# Designing a minibinder against a Thermoprotei nucleotidyltransferase domain

The site on this target, a nucleotidyltransferase domain-containing protein from Thermoprotei, poses a chemical problem: oily side chains lie interspersed with charged ones, many of them acidic. Burying the former is favourable, but stripping water from the latter is costly unless a polar partner takes its place. Our 70-residue helical minibinder has to meet both demands. Nothing here has been made or tested, and all structures and binding effects are computed.

Target sequence: MPLEIEIRERFRFYQLSWDEKDIVINRLGVELSRRNEILLAVIYGSFLREYPFRDIDVAVYIRGGIDPLDYKFDLDEALTDKLGYKVDTRILNYAPPWYIEKVLSEGRVILERIPLLLEKLLLKSIDEDRFLSPSTQYNLD

Starting binder: MTPLEQVIFWRDVLAERKQYKRIILAKLRAQGSGSKDRERTARIARLLTGRVAMYARKFAAAQRGYAASQ

The two are predicted to dock like this:
């Protein structure tokens, strides 16, 4: 495959109305909801802006005991195939605290199976970013 | 869950959420107006405040469902 073709496919930009974006968000939510291991999903990045986007950035928090690298690549492929847009997922379970805080505070929640999970992750990420915080007050389990 | 169980569930969720609100507001007060972290903490407080409204709506919906089941 020529390099220029591969580059063009990787840097393709899309322009959607907010109504069209809502349809994509609803479809993404349905596809993610079929995966019981996904406990929280947050869409973020350029897709939520009024300018063109290249891919759909999605952060997920998954049930423990799953290899995050293999899971990410399998999930990216499955969602891209279903949606027709490139989906770039991030597994929040092992992301650095500053990244978790940014994504959860700036993104739009599209799936939440466990009430208060977002709040617990946010508060935990703030404490980990601010070293030596007493963890017992939050029960950082 | 039964309608009553849903009321109890969302009541307890809302109560725990209010505790998280108190925690973040205490952080904001401790930072004062001169802290470089204040804007970040205020953004988080706004997010969590909006989510209190969401959980309050869930609780209110559960209460209506229970009333309808009587």
């Amino acid at each position: 495959m020529p390099l220029e073709i591969e580059i063009r496919e990787r840097f393709r930009f899309y322009q959607l109305s907010w109504d069209e974006k809502d349809i994509v968000i609803n479809r993404l939510g349905v596809e993610l909801s079929r995966r019981n291991e996904i406990l929280l999903a947050v869409i973020y990045g350029s897709f939520l802006r009024e300018y063109p986007f290249r891919d759909i950035d999605v952060a997920v928090y998954i049930r423990g005991g799953i290899d995050p690298l293999d899971y990410k690549f399998d999930l990216d492929e499955a969602l891209t195939d279903k949606l027709g847009y490139k989906v770039d997922t991030r597994i929040l379970n092992y992301a650095p605290p500053w990244y978790i805080e940014k994504v959860l505070s700036e993104g739009r929640v599209i799936l939440e199976r466990i009430p208060l999970l977002l709040e617990k992750l946010l508060l935990k990420s703030i404490d980990e970013d601010r070293f030596l915080s007493p963890s017992t007050q939050y029960n950082l389990d | 869950m039964t309608p009553l169980e849903q009321v109890i569930f969302w009541r307890d969720v809302l109560a725990e959420r209010k505790q998280y609100k108190r925690i973040i507001l205490a952080k904001l007060r401790a930072q004062g107006s001169g802290s470089k972290d204040r804007e970040r903490t205020a953004r988080i407080a706004r997010l969590l405040t909006g989510r209190v409204a969401m959980y309050a709506r869930k609780f209110a919906a559960a209460q209506r469902g229970y009333a309808a089941s009587q």

In the starting model, binder helix 1 runs from target P115 and L116 to L123 and D127. Helix 2 covers target L122 and I126 and reaches the glutamates E101, E112 and E119. Each variant mutates the binder and is compared with the running best, initially the starting design.

## 1. R40Y

If R40Y were the only difference from the running best, would binding remain the same?

Prediction: No, it would decrease sharply.

Binder R40, on helix 2, lies against target E101 and forms salt bridges with E101 and D129. Tyrosine is neutral and less flexible, and the variant cannot be placed on the target with confidence. Lost charge pairing, an awkward ring or both could be responsible.

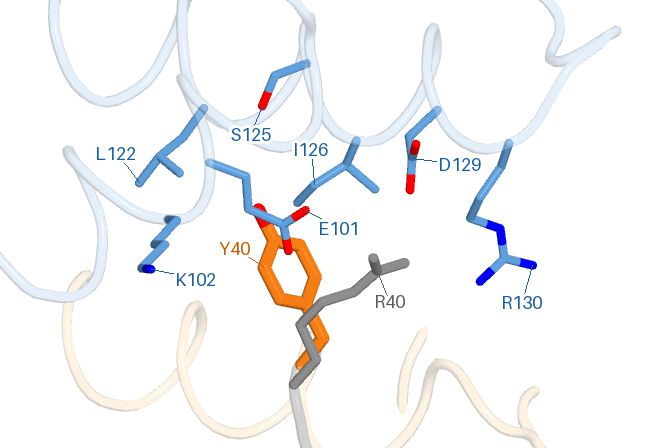
R40Y overlaid on the earlier pose near target E101 and D129, with the old side chain gray, the new one orange and target residues blue. Throughout, dashed lines are the polar contacts of just the one model drawn; a bond that most other predictions lack is treated as absent in the text.

## 2. L47Y

What happens to affinity for the target when L47Y is introduced?

Prediction: Affinity falls steeply.

L47, on binder helix 2, only grazes target L104, S105, L118 and L122. Such loose contact can suggest room to fill, but tyrosine yields no reliable pose. The space may be too small for the ring or too oily for its hydroxyl.

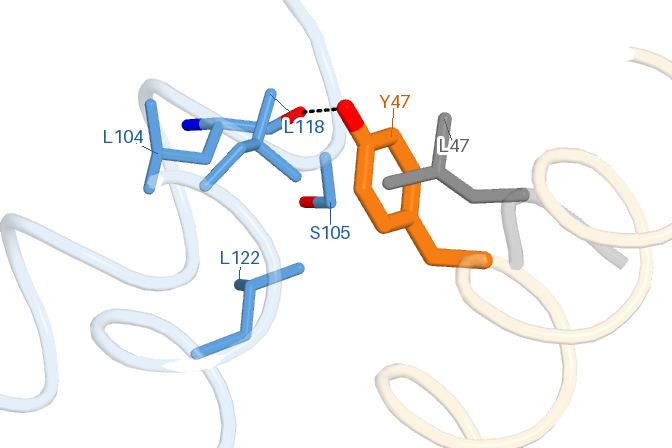
L47Y beside target L104, S105, L118 and L122.

## 3. Y20A

True or false: relative to the running best, Y20A would favour binding.

Prediction: False; it would strongly disfavour binding.

From helix 1, binder Y20 spreads across target L116, E119, K120 and L123. A ring can cover both leucines and the carbon stems of charged residues. Alanine offers only a methyl group, and the binding mode becomes uncertain, plausibly because that cover is gone.

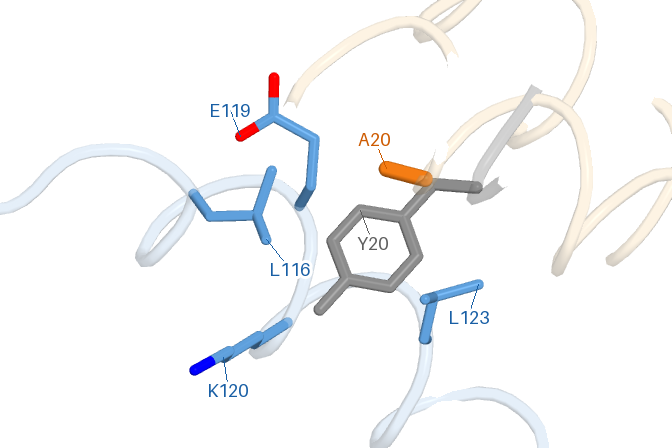
Y20A with target L116, E119, K120 and L123.

## 4. R43K

Does R43K favour binding or disfavour it?

Prediction: It favours it.

R43, on binder helix 2, merely brushes target S105 and E106. Lysine keeps the positive charge but forms a salt bridge with E106, perhaps because its compact amino group fits the approach better. Binder L47 also settles against target L122. R43K is carried forward into the running best.

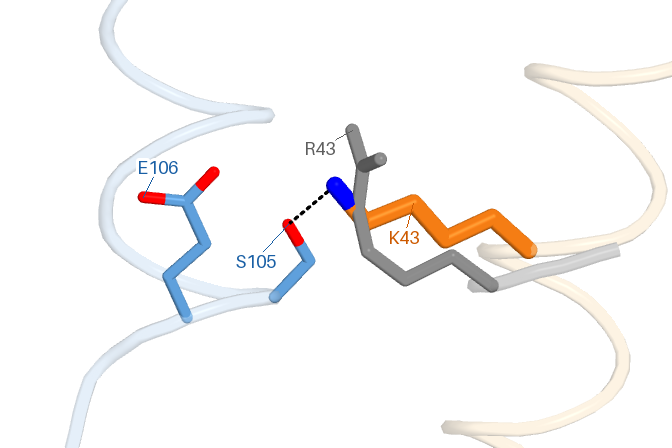
R43K next to target S105 and E106.

## 5. I23E

How would you summarise the binding consequence of I23E?

Prediction: Greatly reduced binding.

Binder I23, on helix 1, has no lasting contact with the target, and glutamate only skims target L123. Elsewhere, binder R17 gains a salt bridge to target E119. These contacts do not explain the decline, though a charge beside a hydrophobic patch may be costly.

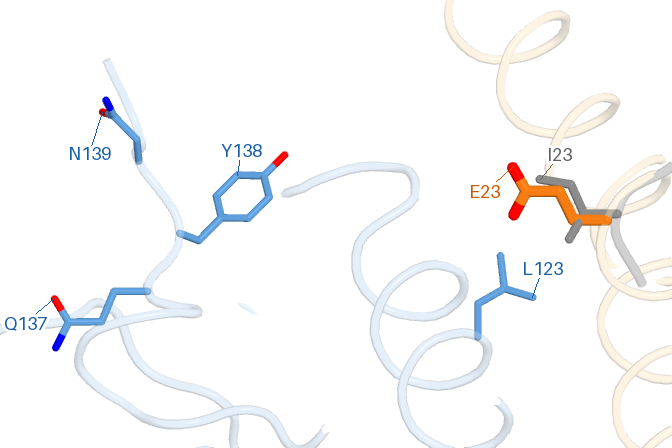
I23E near target L123, Q137, Y138 and N139.

## 6. Y20L

How does Y20L compare with the running best?

Prediction: It probably underperforms by a wide margin.

Leucine keeps hydrophobic bulk where binder Y20 covers target L116, E119, K120 and L123, yet no dependable complex emerges. Together with the alanine result, this suggests a need for tyrosine's reach, flat face or hydroxyl.

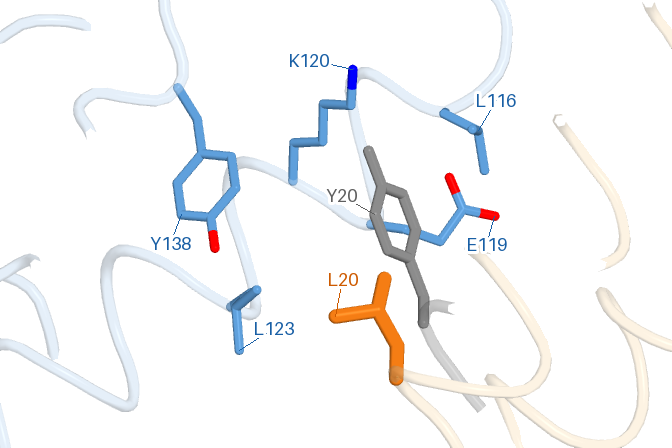
Y20L among target L116, E119, K120 and L123.

## 7. W10Y

With W10Y as the only change, would binding remain the same?

Prediction: No, it would drop substantially.

Binder W10, early in helix 1, rests on P115 in a target loop. Aromatic faces pair well with proline rings, but tyrosine leaves the pose unresolved. The larger indole may cover the proline better or help hold the binder's own shape.

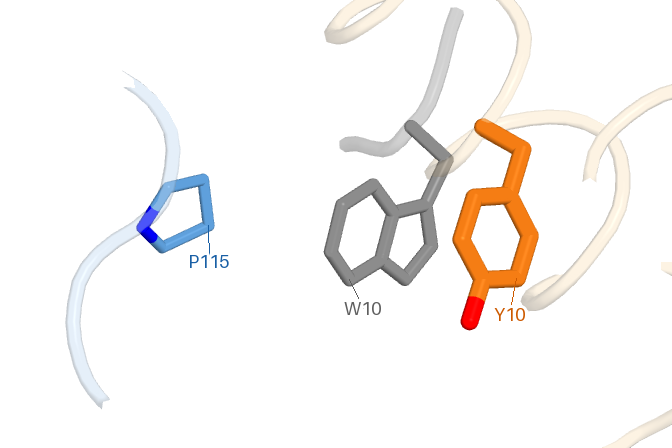
W10Y beside target P115.

## 8. R17Q

What happens to affinity when R17Q is introduced?

Prediction: Affinity rises.

R17, on binder helix 1, leans on target L116. Glutamine instead lies against target E119 and hydrogen-bonds to it, so a shorter, neutral donor seems to suit this spot. The gain comes despite losses elsewhere: binder K27 gives up its salt bridge to target D127, and binder R40 and L47 stop packing against target E101 and L122, respectively. R17Q joins R43K in the running best.

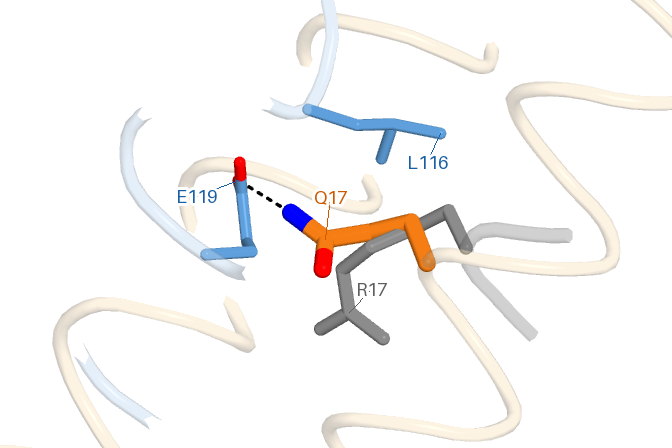
R17Q with target L116 and E119.

## 9. R51Y

True or false: R51Y would favour binding.

Prediction: False; it would heavily disfavour binding.

Binder R51, on helix 2, forms salt bridges with target E112 and E119 while packing against L118 and E119. Tyrosine offers surface for packing but no charge to balance the glutamates. That probably explains why the variant has no convincing pose.

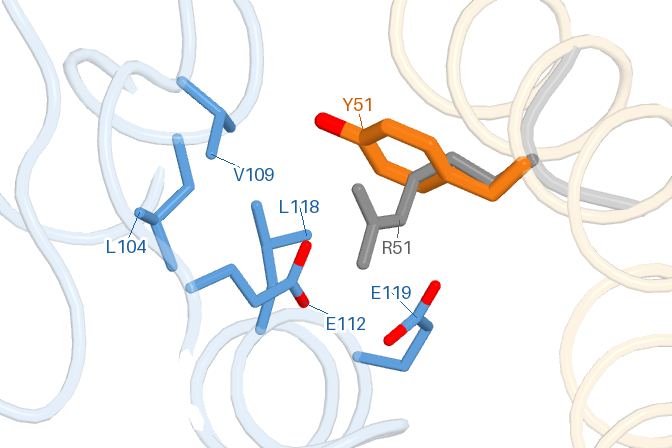
R51Y overlaid on the earlier pose near target E112, L118 and E119.

## 10. K27E

Does K27E favour binding or disfavour it?

Prediction: It disfavours it strongly.

In the running best, K27 on binder helix 1 lies against target I126, close to the like-charged R130. Reversing the charge might seem helpful, but the placement becomes unreliable. Glutamate has less hydrocarbon to offer I126 and may be repelled by target D127, the lysine's earlier partner.

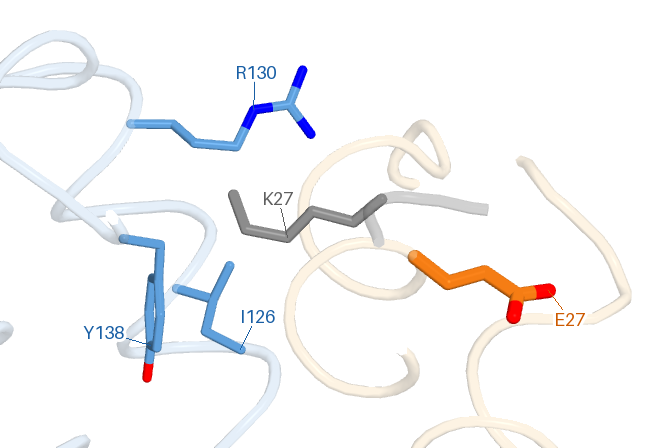
K27E near target I126, R130 and Y138.

## 11. L47V

How would you summarise the binding consequence of L47V?

Prediction: Essentially unaltered binding.

Where binder L47 makes only glancing contact, valine packs against target S105 and L122, and binder L48 picks up contact with target E119. The added contacts bring no clear benefit. This position seems to accept a smaller aliphatic residue more readily than tyrosine. The running best keeps leucine.

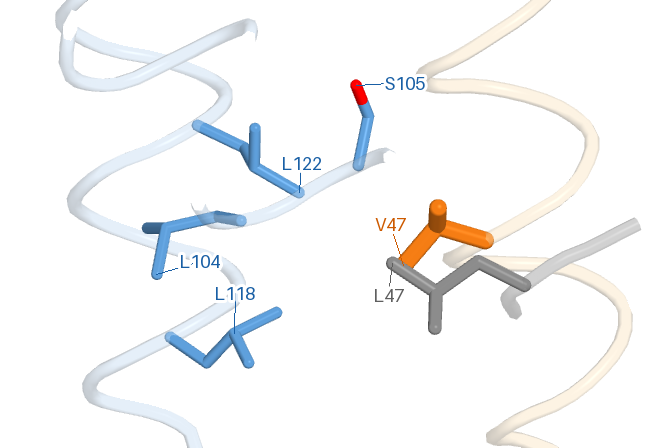
L47V beside target L104, S105, L118 and L122.

## 12. Q17E

How does Q17E compare with the running best?

Prediction: It probably falls far short.

Binder Q17 hydrogen-bonds to target E119. Glutamate has nearly the same shape, but replaces a hydrogen-bond donor with a negative charge facing another negative charge. The variant has no trustworthy pose, consistent with repulsion.

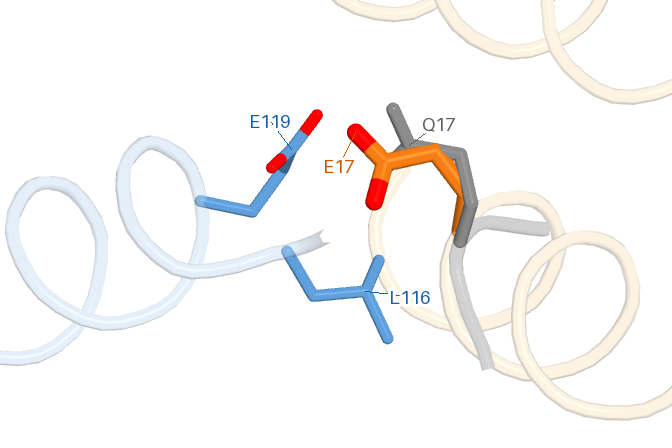
Q17E overlaid on the earlier pose near target L116 and E119.

## 13. R40D

If R40D were the only difference, would binding remain the same?

Prediction: No, it would decrease greatly.

In the running best, binder R40 has only faint contact with target E101, yet aspartate leaves the docking uncertain. It brings a short, negative side chain near target E101 and E106. Since neutral tyrosine also fares badly, arginine's positive charge may matter even without close contact.

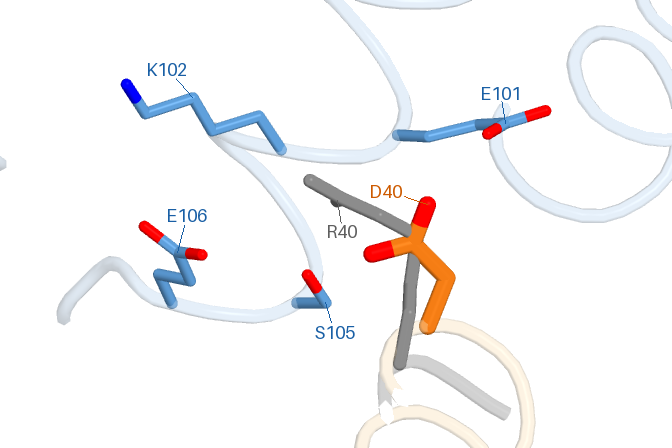
R40D overlaid on the earlier pose near target E101, K102, S105 and E106.

## 14. I24R

What happens to affinity when I24R is introduced?

Prediction: Affinity falls sharply.

I24, on binder helix 1, packs against target L123. Arginine keeps that contact, so the contacts alone do not account for the drop. A likely cost is placing a charged, flexible side chain where a compact hydrophobic one meets a leucine.

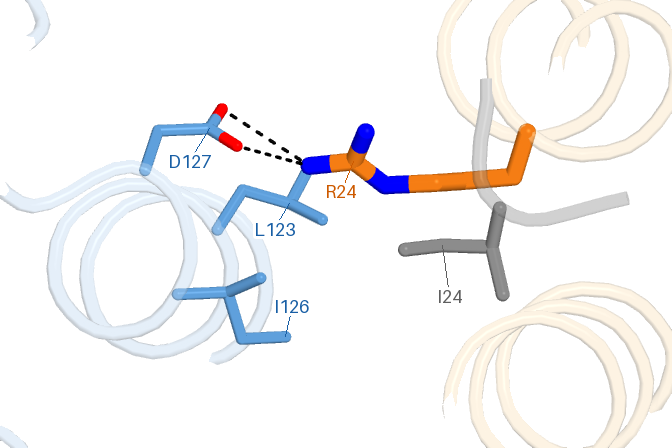
I24R with target L123, I126 and D127.

## 15. R51L

True or false: R51L would favour binding.

Prediction: False; binding would be much weaker.

Leucine could in principle pack against target L118, as binder R51 does, but it cannot pair with target E112 or E119. As with tyrosine, no credible pose is found. Both results point to a need for positive charge here.

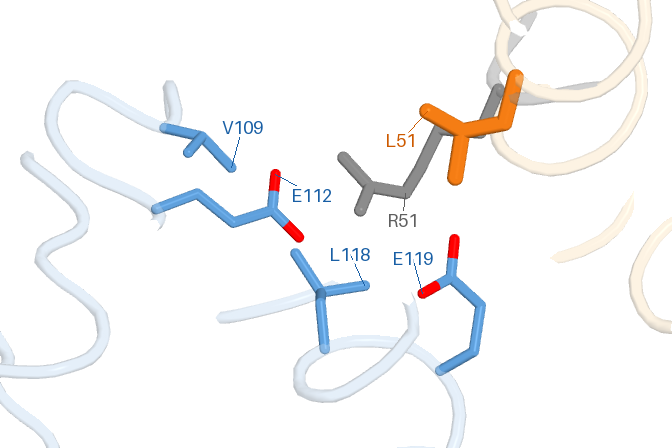
R51L overlaid on the earlier pose near target E112, L118 and E119.

## 16. Q17N

Does Q17N favour binding or disfavour it?

Prediction: Neither, it seems.

Asparagine at binder position 17 preserves the hydrogen bond and packing with target E119 and adds contact with L116. Binder Y55 gains a hydrogen bond and packing with E119 but leaves target P115. The neutral amide appears to matter more than its exact length. The running best retains glutamine.

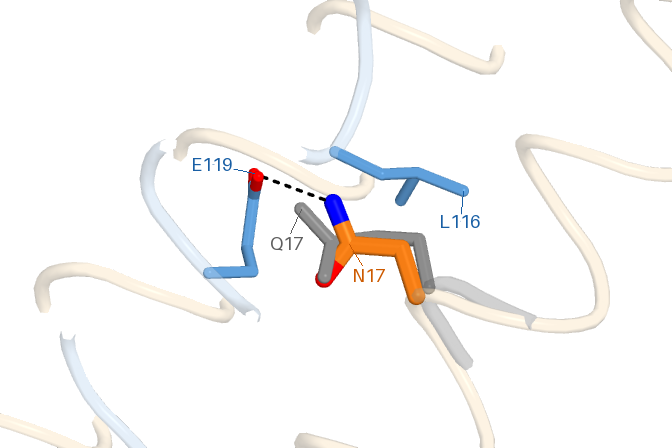
Q17N with target L116 and E119.

## 17. T41I

How would you summarise the binding consequence of T41I?

Prediction: Enhanced binding.

Neither threonine nor isoleucine at this helix 2 position makes sustained contact with the target, although binder K27 regains its salt bridge to target D127. The effect is presumably indirect: isoleucine is more hydrophobic and somewhat better suited to a helix, so it may steady the binder's fold. T41I is carried forward.

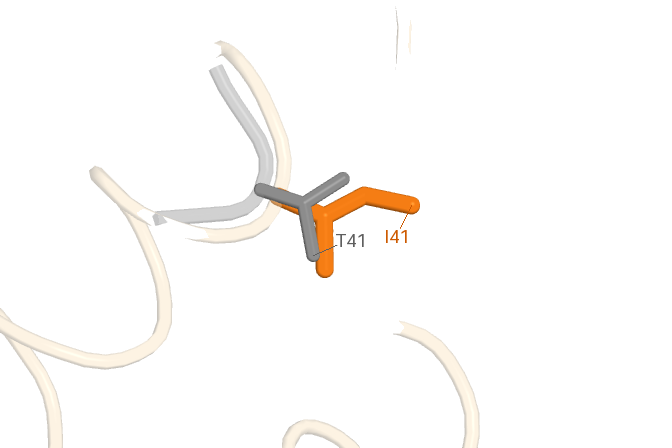
T41I, with no target residue close enough to be drawn.

## 18. F9Y

How does F9Y compare with the running best?

Prediction: It probably matches it.

Binder F9, on helix 1, rests on target P115, and tyrosine does the same. The ring seems to provide the contact, with the added hydroxyl making little difference. Phenylalanine stays.

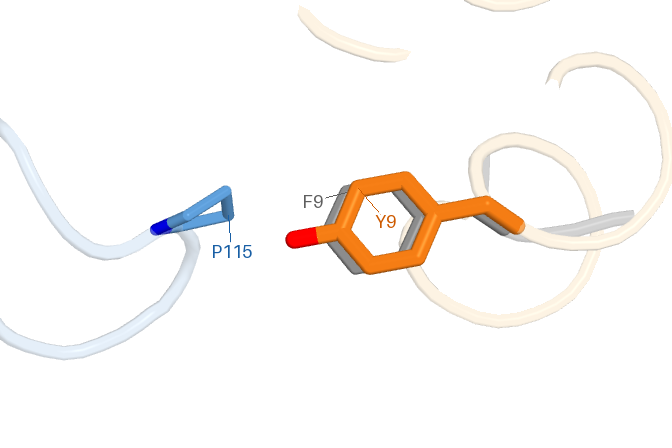
F9Y beside target P115.

## The best design

The overall best combines R17Q, T41I and R43K. It is predicted to bind far better than the starting design, and its interface is modelled with confidence.

Final binder: MTPLEQVIFWRDVLAEQKQYKRIILAKLRAQGSGSKDRERIAKIARLLTGRVAMYARKFAAAQRGYAASQ

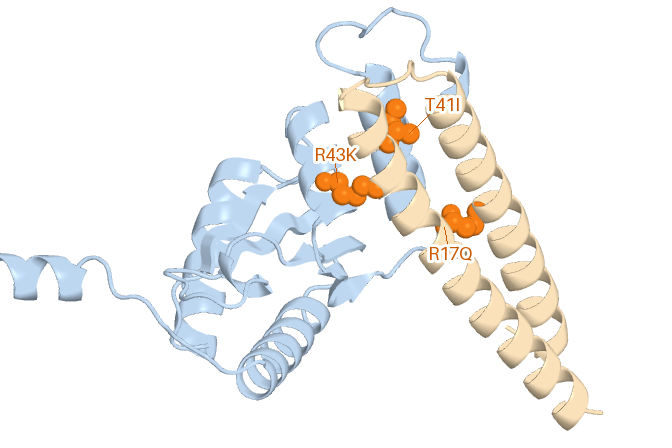
The final complex, with the target pale blue, the binder pale orange and the side chains that differ from the start as orange spheres.

## What this target wants from a binder

The predictions favour aromatic and aliphatic cover for the target's oily surface. On binder helix 1, that means tryptophan at 10 and either phenylalanine or tyrosine at 9 over target P115, tyrosine at 20 across target L116 to L123, and isoleucine at 24 against L123. Binder V13, I44 and Y55 add packing, and binder E16 pairs with target K120, though these positions are not varied here.

Around that cover, the models favour positive partners for the target's acids: binder R51 for E112 and E119, R40 for E101, K43 for E106 and K27 for D127. Binder position 17 does best with a neutral amide that hydrogen-bonds to target E119. Leucine or valine suits binder position 47, and isoleucine is preferred to threonine at 41, away from the target.

The predictions argue against acids at binder positions 17, 23, 27 and 40, arginine at 24, tyrosine at 47, smaller side chains at 10 and 20, and giving up the positive charge at 40 or 51.